The target is a Fis family transcriptional regulator from Spongiibacter.

Target sequence: MRKTDKHRERQIIDALNTVCERALERSLPGFTWLTHHVDYQRFPNSLTVFCIVEGNAPDSEAWLVEAVCKALRDCNIPLPSNRCHCLSEASYQQRFG

Starting antibody Fv, with its heavy chain (HC) and light chain (LC) each numbered sequentially: VH: QVQLVESGGGVVQPGRSLRLSCAASGFTFSSYGMHWVRQAPGKGLEWVAVIRGKTGRGYSVDSVKGRFTISRDNSKNTLFLQMNSLRAEDTAVYYCAKAGFTDVDSPYFAVWGQGTTVTVSS VL: QSVLTQPPSVSAAPGQKVTISCSGSSSIFGGQLVSWYQQLPGTAPKLLIYDTDDRASGIPDRFSGSKSGTSTTLGITGLQTGDEADYYCGTKAINLLGLVFGGGTKLTVL

Co-folded model of the target and the binder:
Amino acid sequence: MRKTDKHRERQIIDALNTVCERALERSLPGFTWLTHHVDYQRFPNSLTVFCIVEGNAPDSEAWLVEAVCKALRDCNIPLPSNRCHCLSEASYQQRFG
Amino acid sequence: QVQLVESGGGVVQPGRSLRLSCAASGFTFSSYGMHWVRQAPGKGLEWVAVIRGKTGRGYSVDSVKGRFTISRDNSKNTLFLQMNSLRAEDTAVYYCAKAGFTDVDSPYFAVWGQGTTVTVSS
Amino acid sequence: QSVLTQPPSVSAAPGQKVTISCSGSSSIFGGQLVSWYQQLPGTAPKLLIYDTDDRASGIPDRFSGSKSGTSTTLGITGLQTGDEADYYCGTKAINLLGLVFGGGTKLTVL
Repeated sequence: MRKTDKHRERQIIDALNTVCERALERSLPGFTWLTHHVDYQRFPNSLTVFCIVEGNAPDSEAWLVEAVCKALRDCNIPLPSNRCHCLSEASYQQRFG
Repeated sequence: QVQLVESGGGVVQPGRSLRLSCAASGFTFSSYGMHWVRQAPGKGLEWVAVIRGKTGRGYSVDSVKGRFTISRDNSKNTLFLQMNSLRAEDTAVYYCAKAGFTDVDSPYFAVWGQGTTVTVSS
Repeated sequence: QSVLTQPPSVSAAPGQKVTISCSGSSSIFGGQLVSWYQQLPGTAPKLLIYDTDDRASGIPDRFSGSKSGTSTTLGITGLQTGDEADYYCGTKAINLLGLVFGGGTKLTVL
């Protein structure tokens, strides 16, 4: 793993952990957890974020997408909103499990 | 020096409860997520639970959800694990662990306690 | 939760080199950072390697980490009888809240 890839992975983890903590602090309706997928040979276009949200919670989903995109933008990692997905855990596991 | 010291282990019958403690020193305790990791006799390491420093929210592995509760007292630099409805499969050495450097939530454990033994048997 | 796979055991003579693999850190979960732990008989685990290939403080350079694709490897050169231990890899859980360990590898030095 290249040194720049390790630095980038740490940046992404730190940004996403901050979003996760903020979501949990405010008891964001439906939110359970989030994660990211990336292939550093195709970075940044391979970066995708998955926010696991249960039930019908469109306000929570909008908050999460904005918070994720902002947190990554603040560390110079551009993520367009269409690569930040909200879905149920069942749907995540069906797709990636 | 960062130091973690577990206590509260013992021999108990199934269905009983135990409370484990971990005394921490040498770092700003309230700034770090703290973890419990267990190891059944002759088996590998199993992550059990984490509690975040800032929010105080805990999360645990599915096999102990509803039975184990992680908590902390930041004024006493102490981490706890309340273990209710104990089962034979909970028999293990329980380690307290601190995540790495300055990260609130890090993917590695830089410092481990010596462990405390919990034996659940009839 | 993802499962990390390690060989159950490896062995080699003093002075030789061994490698211990850790797989299951798939590209789906990104370039996950891997850590390695040594557990000597009757003791608590000790951090050897963090961030995939960075040695923890006080760890000699004959211990090394590397990653190729979805597989991560701990390398130990110049084997000593004191290296006989169980070795575990670990990585962040899918939900970013905890850590997942491999099943462990028993190293025997013959």

All structures and outcomes below are computed predictions, and none has been measured in the laboratory.

## Round 1: LC L97F

What happens when LC Leu97, in CDR-L3, becomes phenylalanine?

Prediction: The variant is expected to be a much stronger binder. Leucine only grazes target Cys20, whereas the ring packs against Cys20 and Leu24, probably covering this hydrophobic patch of helix more fully. The pose also shifts, adding hydrogen bonds from HC Thr55 to target Glu21 and from LC Gly31 and Asp53 to the target backbone at Val38 and Met1, respectively. This variant becomes the parent.

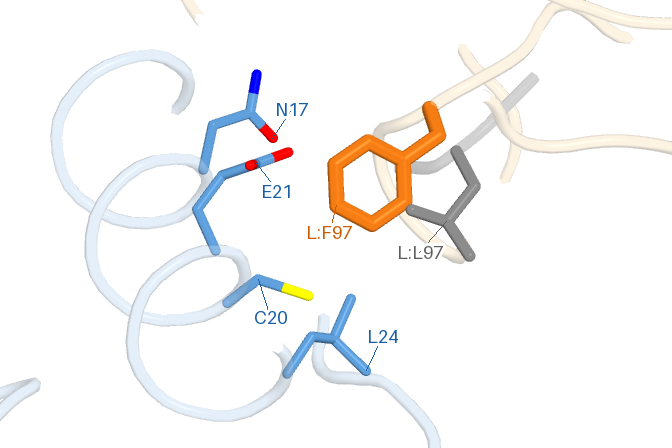
LC L97F beside target Asn17, Cys20, Glu21 and Leu24, with the old side chain gray, the new one orange and target residues blue. In every panel, a dashed line is a polar contact in that particular model; a bond that most other predictions lack is treated as absent in the text.

## Round 2: LC I94Q

How does polar glutamine compare with LC Ile94 in CDR-L3?

Prediction: The mutation is computed to be unfavorable. Isoleucine rests against target Trp33, Thr35 and Tyr92 and makes a backbone hydrogen bond to Thr35. Glutamine merely brushes target His37 and Tyr92, and the shifted pose loses the hydrogen bonds to Val38 and Met1. An amide seems poorly suited to this partly aromatic surface, and Ile94 stays.

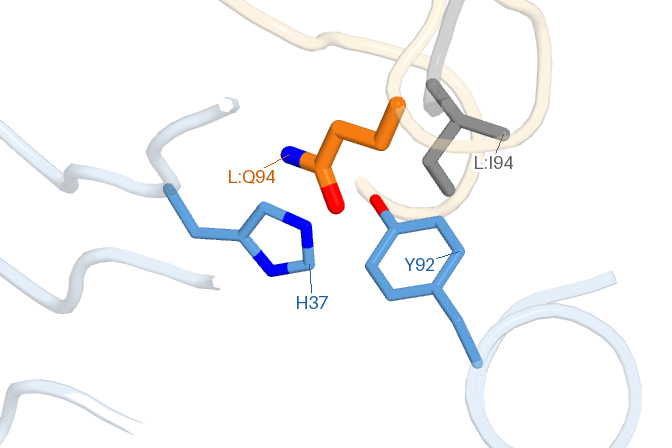
LC I94Q near target His37 and Tyr92, with the parent overlaid on the new pose.

## Round 3: LC D51N

What if LC Asp51, in CDR-L2, becomes its neutral counterpart, asparagine?

Prediction: Predicted binding is reduced. Aspartate forms a salt bridge with target Arg10 and meets Lys6 through packing and a backbone hydrogen bond. Asparagine keeps only a glancing contact with Lys6. The antibody shifts, gaining some HC contacts but losing polar ones to target Glu21. The negative charge probably anchors the loop on this basic stretch of helix, and the parent keeps it.

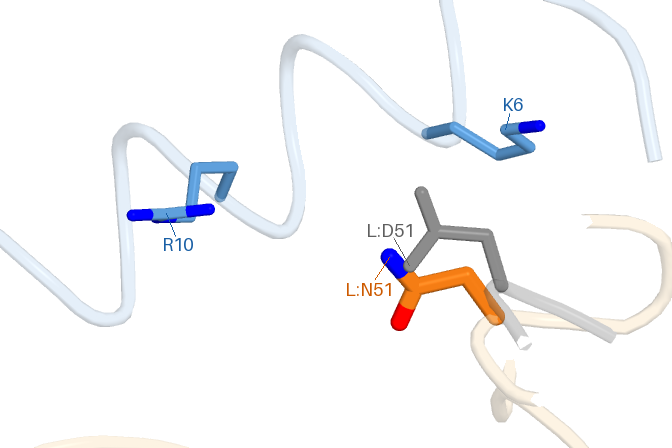
LC D51N with target Lys6 and Arg10.

## Round 4: LC I94L

Does it matter if LC Ile94 becomes its isomer, leucine?

Prediction: The swap is predicted to be neutral. Leucine still lies against target Trp33 and Thr35, though without the Tyr92 contact or the backbone hydrogen bond. Set beside glutamine, this suggests that hydrophobic bulk matters more than exact branching. The parent retains isoleucine.

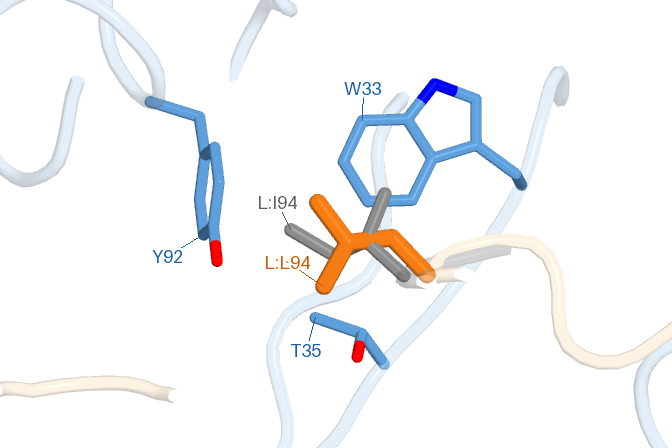
LC I94L with target Trp33, Thr35 and Tyr92.

## Round 5: LC I94G

And if LC Ile94 becomes glycine?

Prediction: This variant is expected to be a weaker binder. With no side chain, the position only skims target Leu34 and Thr35. The pose moves, bringing LC Gln32 against target Tyr40 but breaking the backbone bond between LC Gly31 and target Val38. All three substitutions point to a need for a nonpolar side chain against target Trp33, and Ile94 remains.

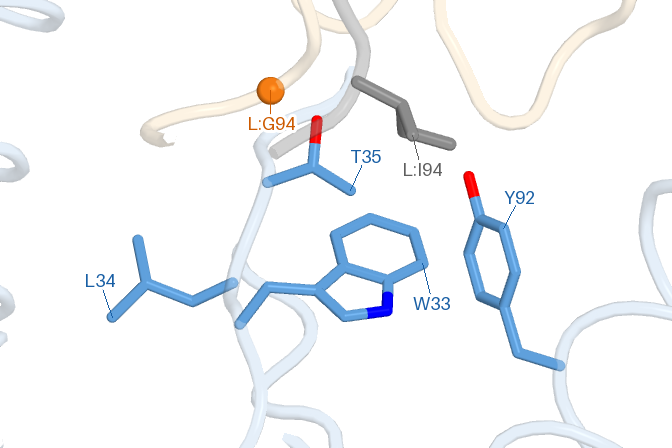
LC I94G with target Trp33, Leu34, Thr35 and Tyr92.

## Round 6: LC N95R

What does arginine do in place of LC Asn95 in CDR-L3?

Prediction: Predicted binding is improved. Arginine preserves the packing against target Trp33 and adds a salt bridge to Glu89. Its long stem and charged tip can serve both partners, which likely outweighs a lost contact between LC Leu96 and target Leu16. N95R joins L97F in the parent.

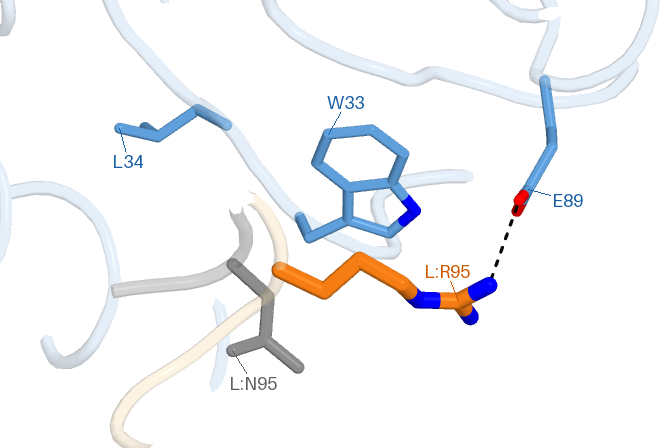
LC N95R with target Trp33, Leu34 and Glu89.

## Round 7: LC L96P

How does CDR-L3 respond when LC Leu96 becomes proline?

Prediction: The mutation is predicted to be strongly deleterious. Proline keeps leucine's contact with target Trp33 and even adds Leu24, but HC Thr55, Arg57 and Tyr59 each lose an interaction with target Glu21. Proline restricts the backbone and may reshape the loop enough to disturb the neighboring HC. Leu96 is kept.

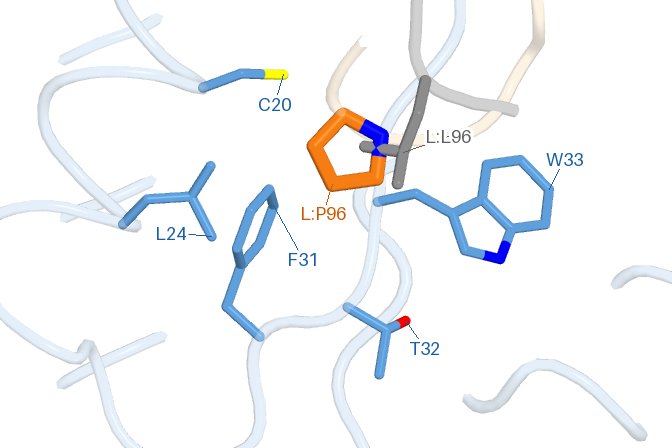
LC L96P with target Cys20, Leu24, Phe31, Thr32 and Trp33.

## Round 8: LC G31M

What follows from replacing LC Gly31, in CDR-L1, with methionine?

Prediction: A much weaker binder is expected. Glycine pairs its backbone with that of target Val38. Methionine instead contacts target Leu16, Asn17, Leu34 and Thr35, with the antibody in a different pose. The original close approach probably leaves no room for a large side chain, so the parent keeps glycine.

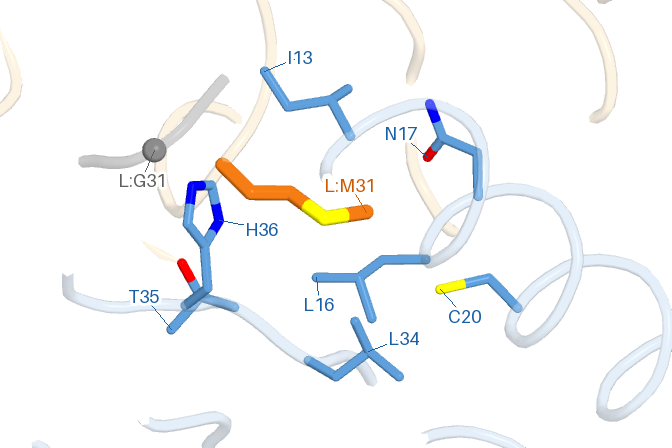
LC G31M near target residues including Leu16, Asn17, Leu34 and Thr35, with the parent overlaid on the new pose.

## Round 9: LC K92H

What is the effect of exchanging LC Lys92, in CDR-L3, for histidine?

Prediction: Predicted binding is essentially unchanged. Both side chains lean on target Ile13, suggesting that this position supplies packing more than charge. Elsewhere, LC Phe97 gains contact with target Leu24, while HC Arg57 loses its salt bridge to target Glu21. The mutation is not carried forward.

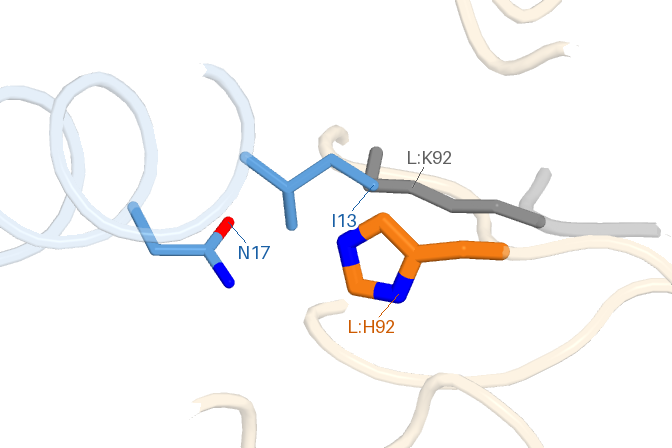
LC K92H with target Ile13 and Asn17.

## Round 10: LC I28K

How does lysine fare in place of LC Ile28 in CDR-L1?

Prediction: The change is computed to be unfavorable. Isoleucine sits against target His37, while lysine leaves it and hardly reaches Tyr92. LC Gln32 picks up target Glu9 and Tyr40, but LC Ile94 loses target Trp33 and HC Arg57 loses its bridge to target Glu21. A compact nonpolar group seems the better partner for the histidine ring, and Ile28 stays.

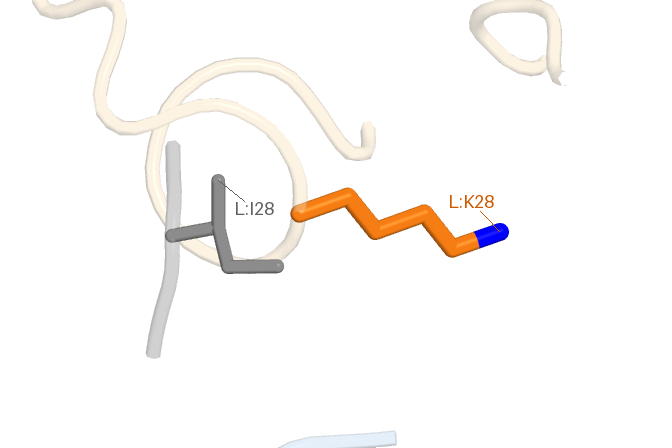
LC I28K with the parent overlaid on the new pose and no target residue near enough to draw.

## Round 11: HC R52N

What if HC Arg52, in CDR-H2, becomes asparagine?

Prediction: The variant is expected to be a weaker binder. Arginine both packs against target Glu21 and forms a salt bridge with it, whereas asparagine offers only a hydrogen bond. HC Thr55 and Arg57 also lose interactions with that glutamate. Reach and positive charge both plausibly matter, and the parent is unchanged.

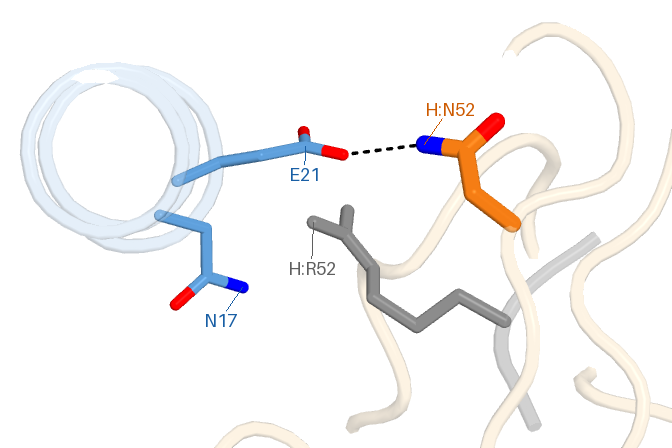
HC R52N with target Asn17 and Glu21.

## Round 12: HC R52Y

How does aromatic tyrosine compare with the same HC Arg52?

Prediction: Predicted binding is sharply reduced. Tyrosine finds no stable partner on the target. As the pose shifts, HC Thr55 lets go of target Glu21 and LC Phe97 comes away from target Asn17. Size alone apparently cannot replace a charge that complements the glutamate, so Arg52 remains.

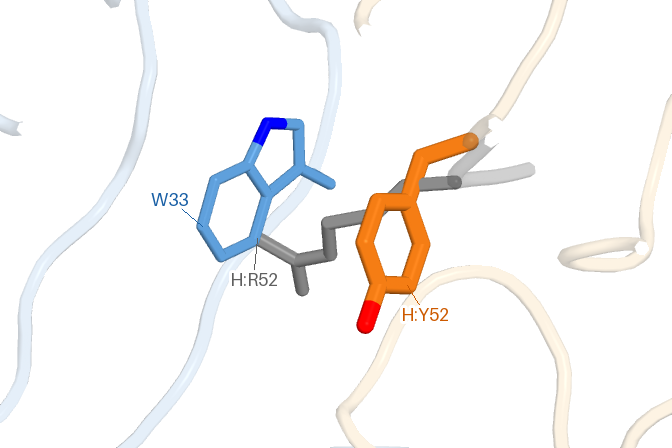
HC R52Y near target Trp33, with the parent overlaid on the new pose.

## Round 13: LC L33D

What happens when LC Leu33, in CDR-L1, becomes aspartate?

Prediction: The mutation is computed to be highly unfavorable. Leucine nestles against target Met1, Lys6 and Glu9. The variant yields no reliable pose, so its contacts cannot explain the result. Lost hydrophobic packing is one possibility, perhaps compounded by repulsion from Glu9. The parent keeps leucine.

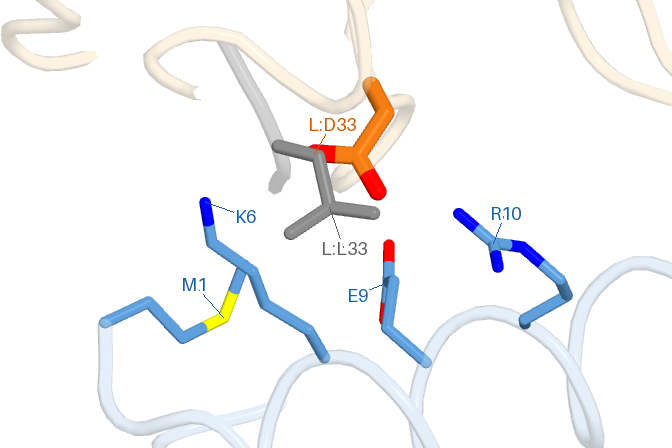
LC L33D with target Met1, Lys6, Glu9 and Arg10.

## Round 14: LC L33S

What about small, uncharged serine in place of LC Leu33?

Prediction: Serine is also predicted to be strongly deleterious. It makes no lasting contact with the target, and LC Ser27 loses a backbone hydrogen bond to target His37. Since a neutral residue fares badly too, the shared problem is probably the missing leucine packing against target Met1, Lys6 and Glu9. Leu33 stays.

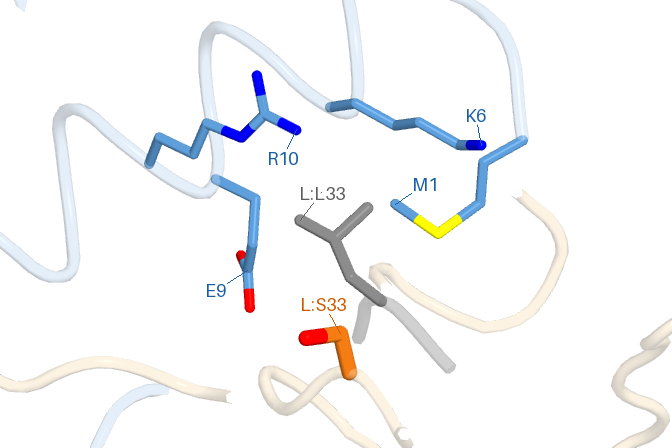
LC L33S with target Met1, Lys6, Glu9 and Arg10.

## Round 15: HC P107L

What does leucine do in place of HC Pro107 in CDR-H3?

Prediction: The mutation is predicted to be beneficial. Proline has no consistent target contact, while leucine reaches target Arg10, presumably lying along its nonpolar stem. That gain appears to outweigh the new proximity of two negative charges, HC Asp103 and target Asp14. P107L is carried forward.

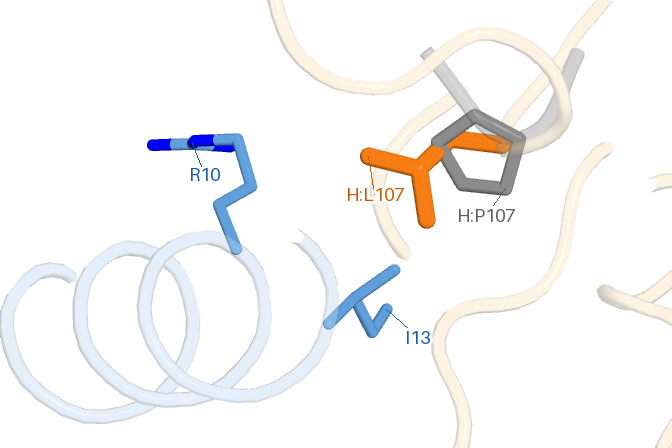
HC P107L with target Arg10 and Ile13.

## The resulting design

The best design combines LC L97F, LC N95R and HC P107L. It has a confidently modelled interface and is expected to be a much stronger binder than the starting antibody.

Final sequence: VH: QVQLVESGGGVVQPGRSLRLSCAASGFTFSSYGMHWVRQAPGKGLEWVAVIRGKTGRGYSVDSVKGRFTISRDNSKNTLFLQMNSLRAEDTAVYYCAKAGFTDVDSLYFAVWGQGTTVTVSS VL: QSVLTQPPSVSAAPGQKVTISCSGSSSIFGGQLVSWYQQLPGTAPKLLIYDTDDRASGIPDRFSGSKSGTSTTLGITGLQTGDEADYYCGTKAIRLFGLVFGGGTKLTVL

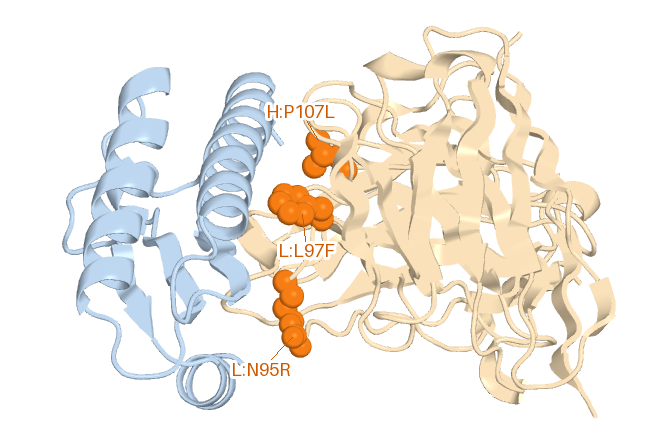
The final complex, with the target pale blue, the antibody pale orange and the side chains from LC L97F, LC N95R and HC P107L as orange spheres.

## What this target wants from a binder

The predictions favor hydrophobic side chains along the target's helical face: LC Phe97 at target Asn17, Cys20 and Glu21, LC Leu33 at target Met1, Lys6 and Glu9, and HC Leu107 at target Arg10. On the strand, they favor isoleucine or leucine at LC position 94 against target Trp33, and LC Ile28 against target His37. LC position 92 accepts either lysine or histidine against target Ile13.

They also favor complementary charges. LC Asp51 pairs with target Arg10, HC Arg52 with target Glu21, and LC Arg95 with target Glu89. LC Asp53 and Asp54 bridge to target Lys6, and HC Lys54 to target Asp14, though no round tests those pairs.

The predictions disfavor small or polar replacements for the nonpolar contacts, and the removal of charge at LC position 51 or HC position 52. They also argue against proline at LC position 96 and a bulky residue at LC position 31, where glycine bonds backbone to backbone with target Val38.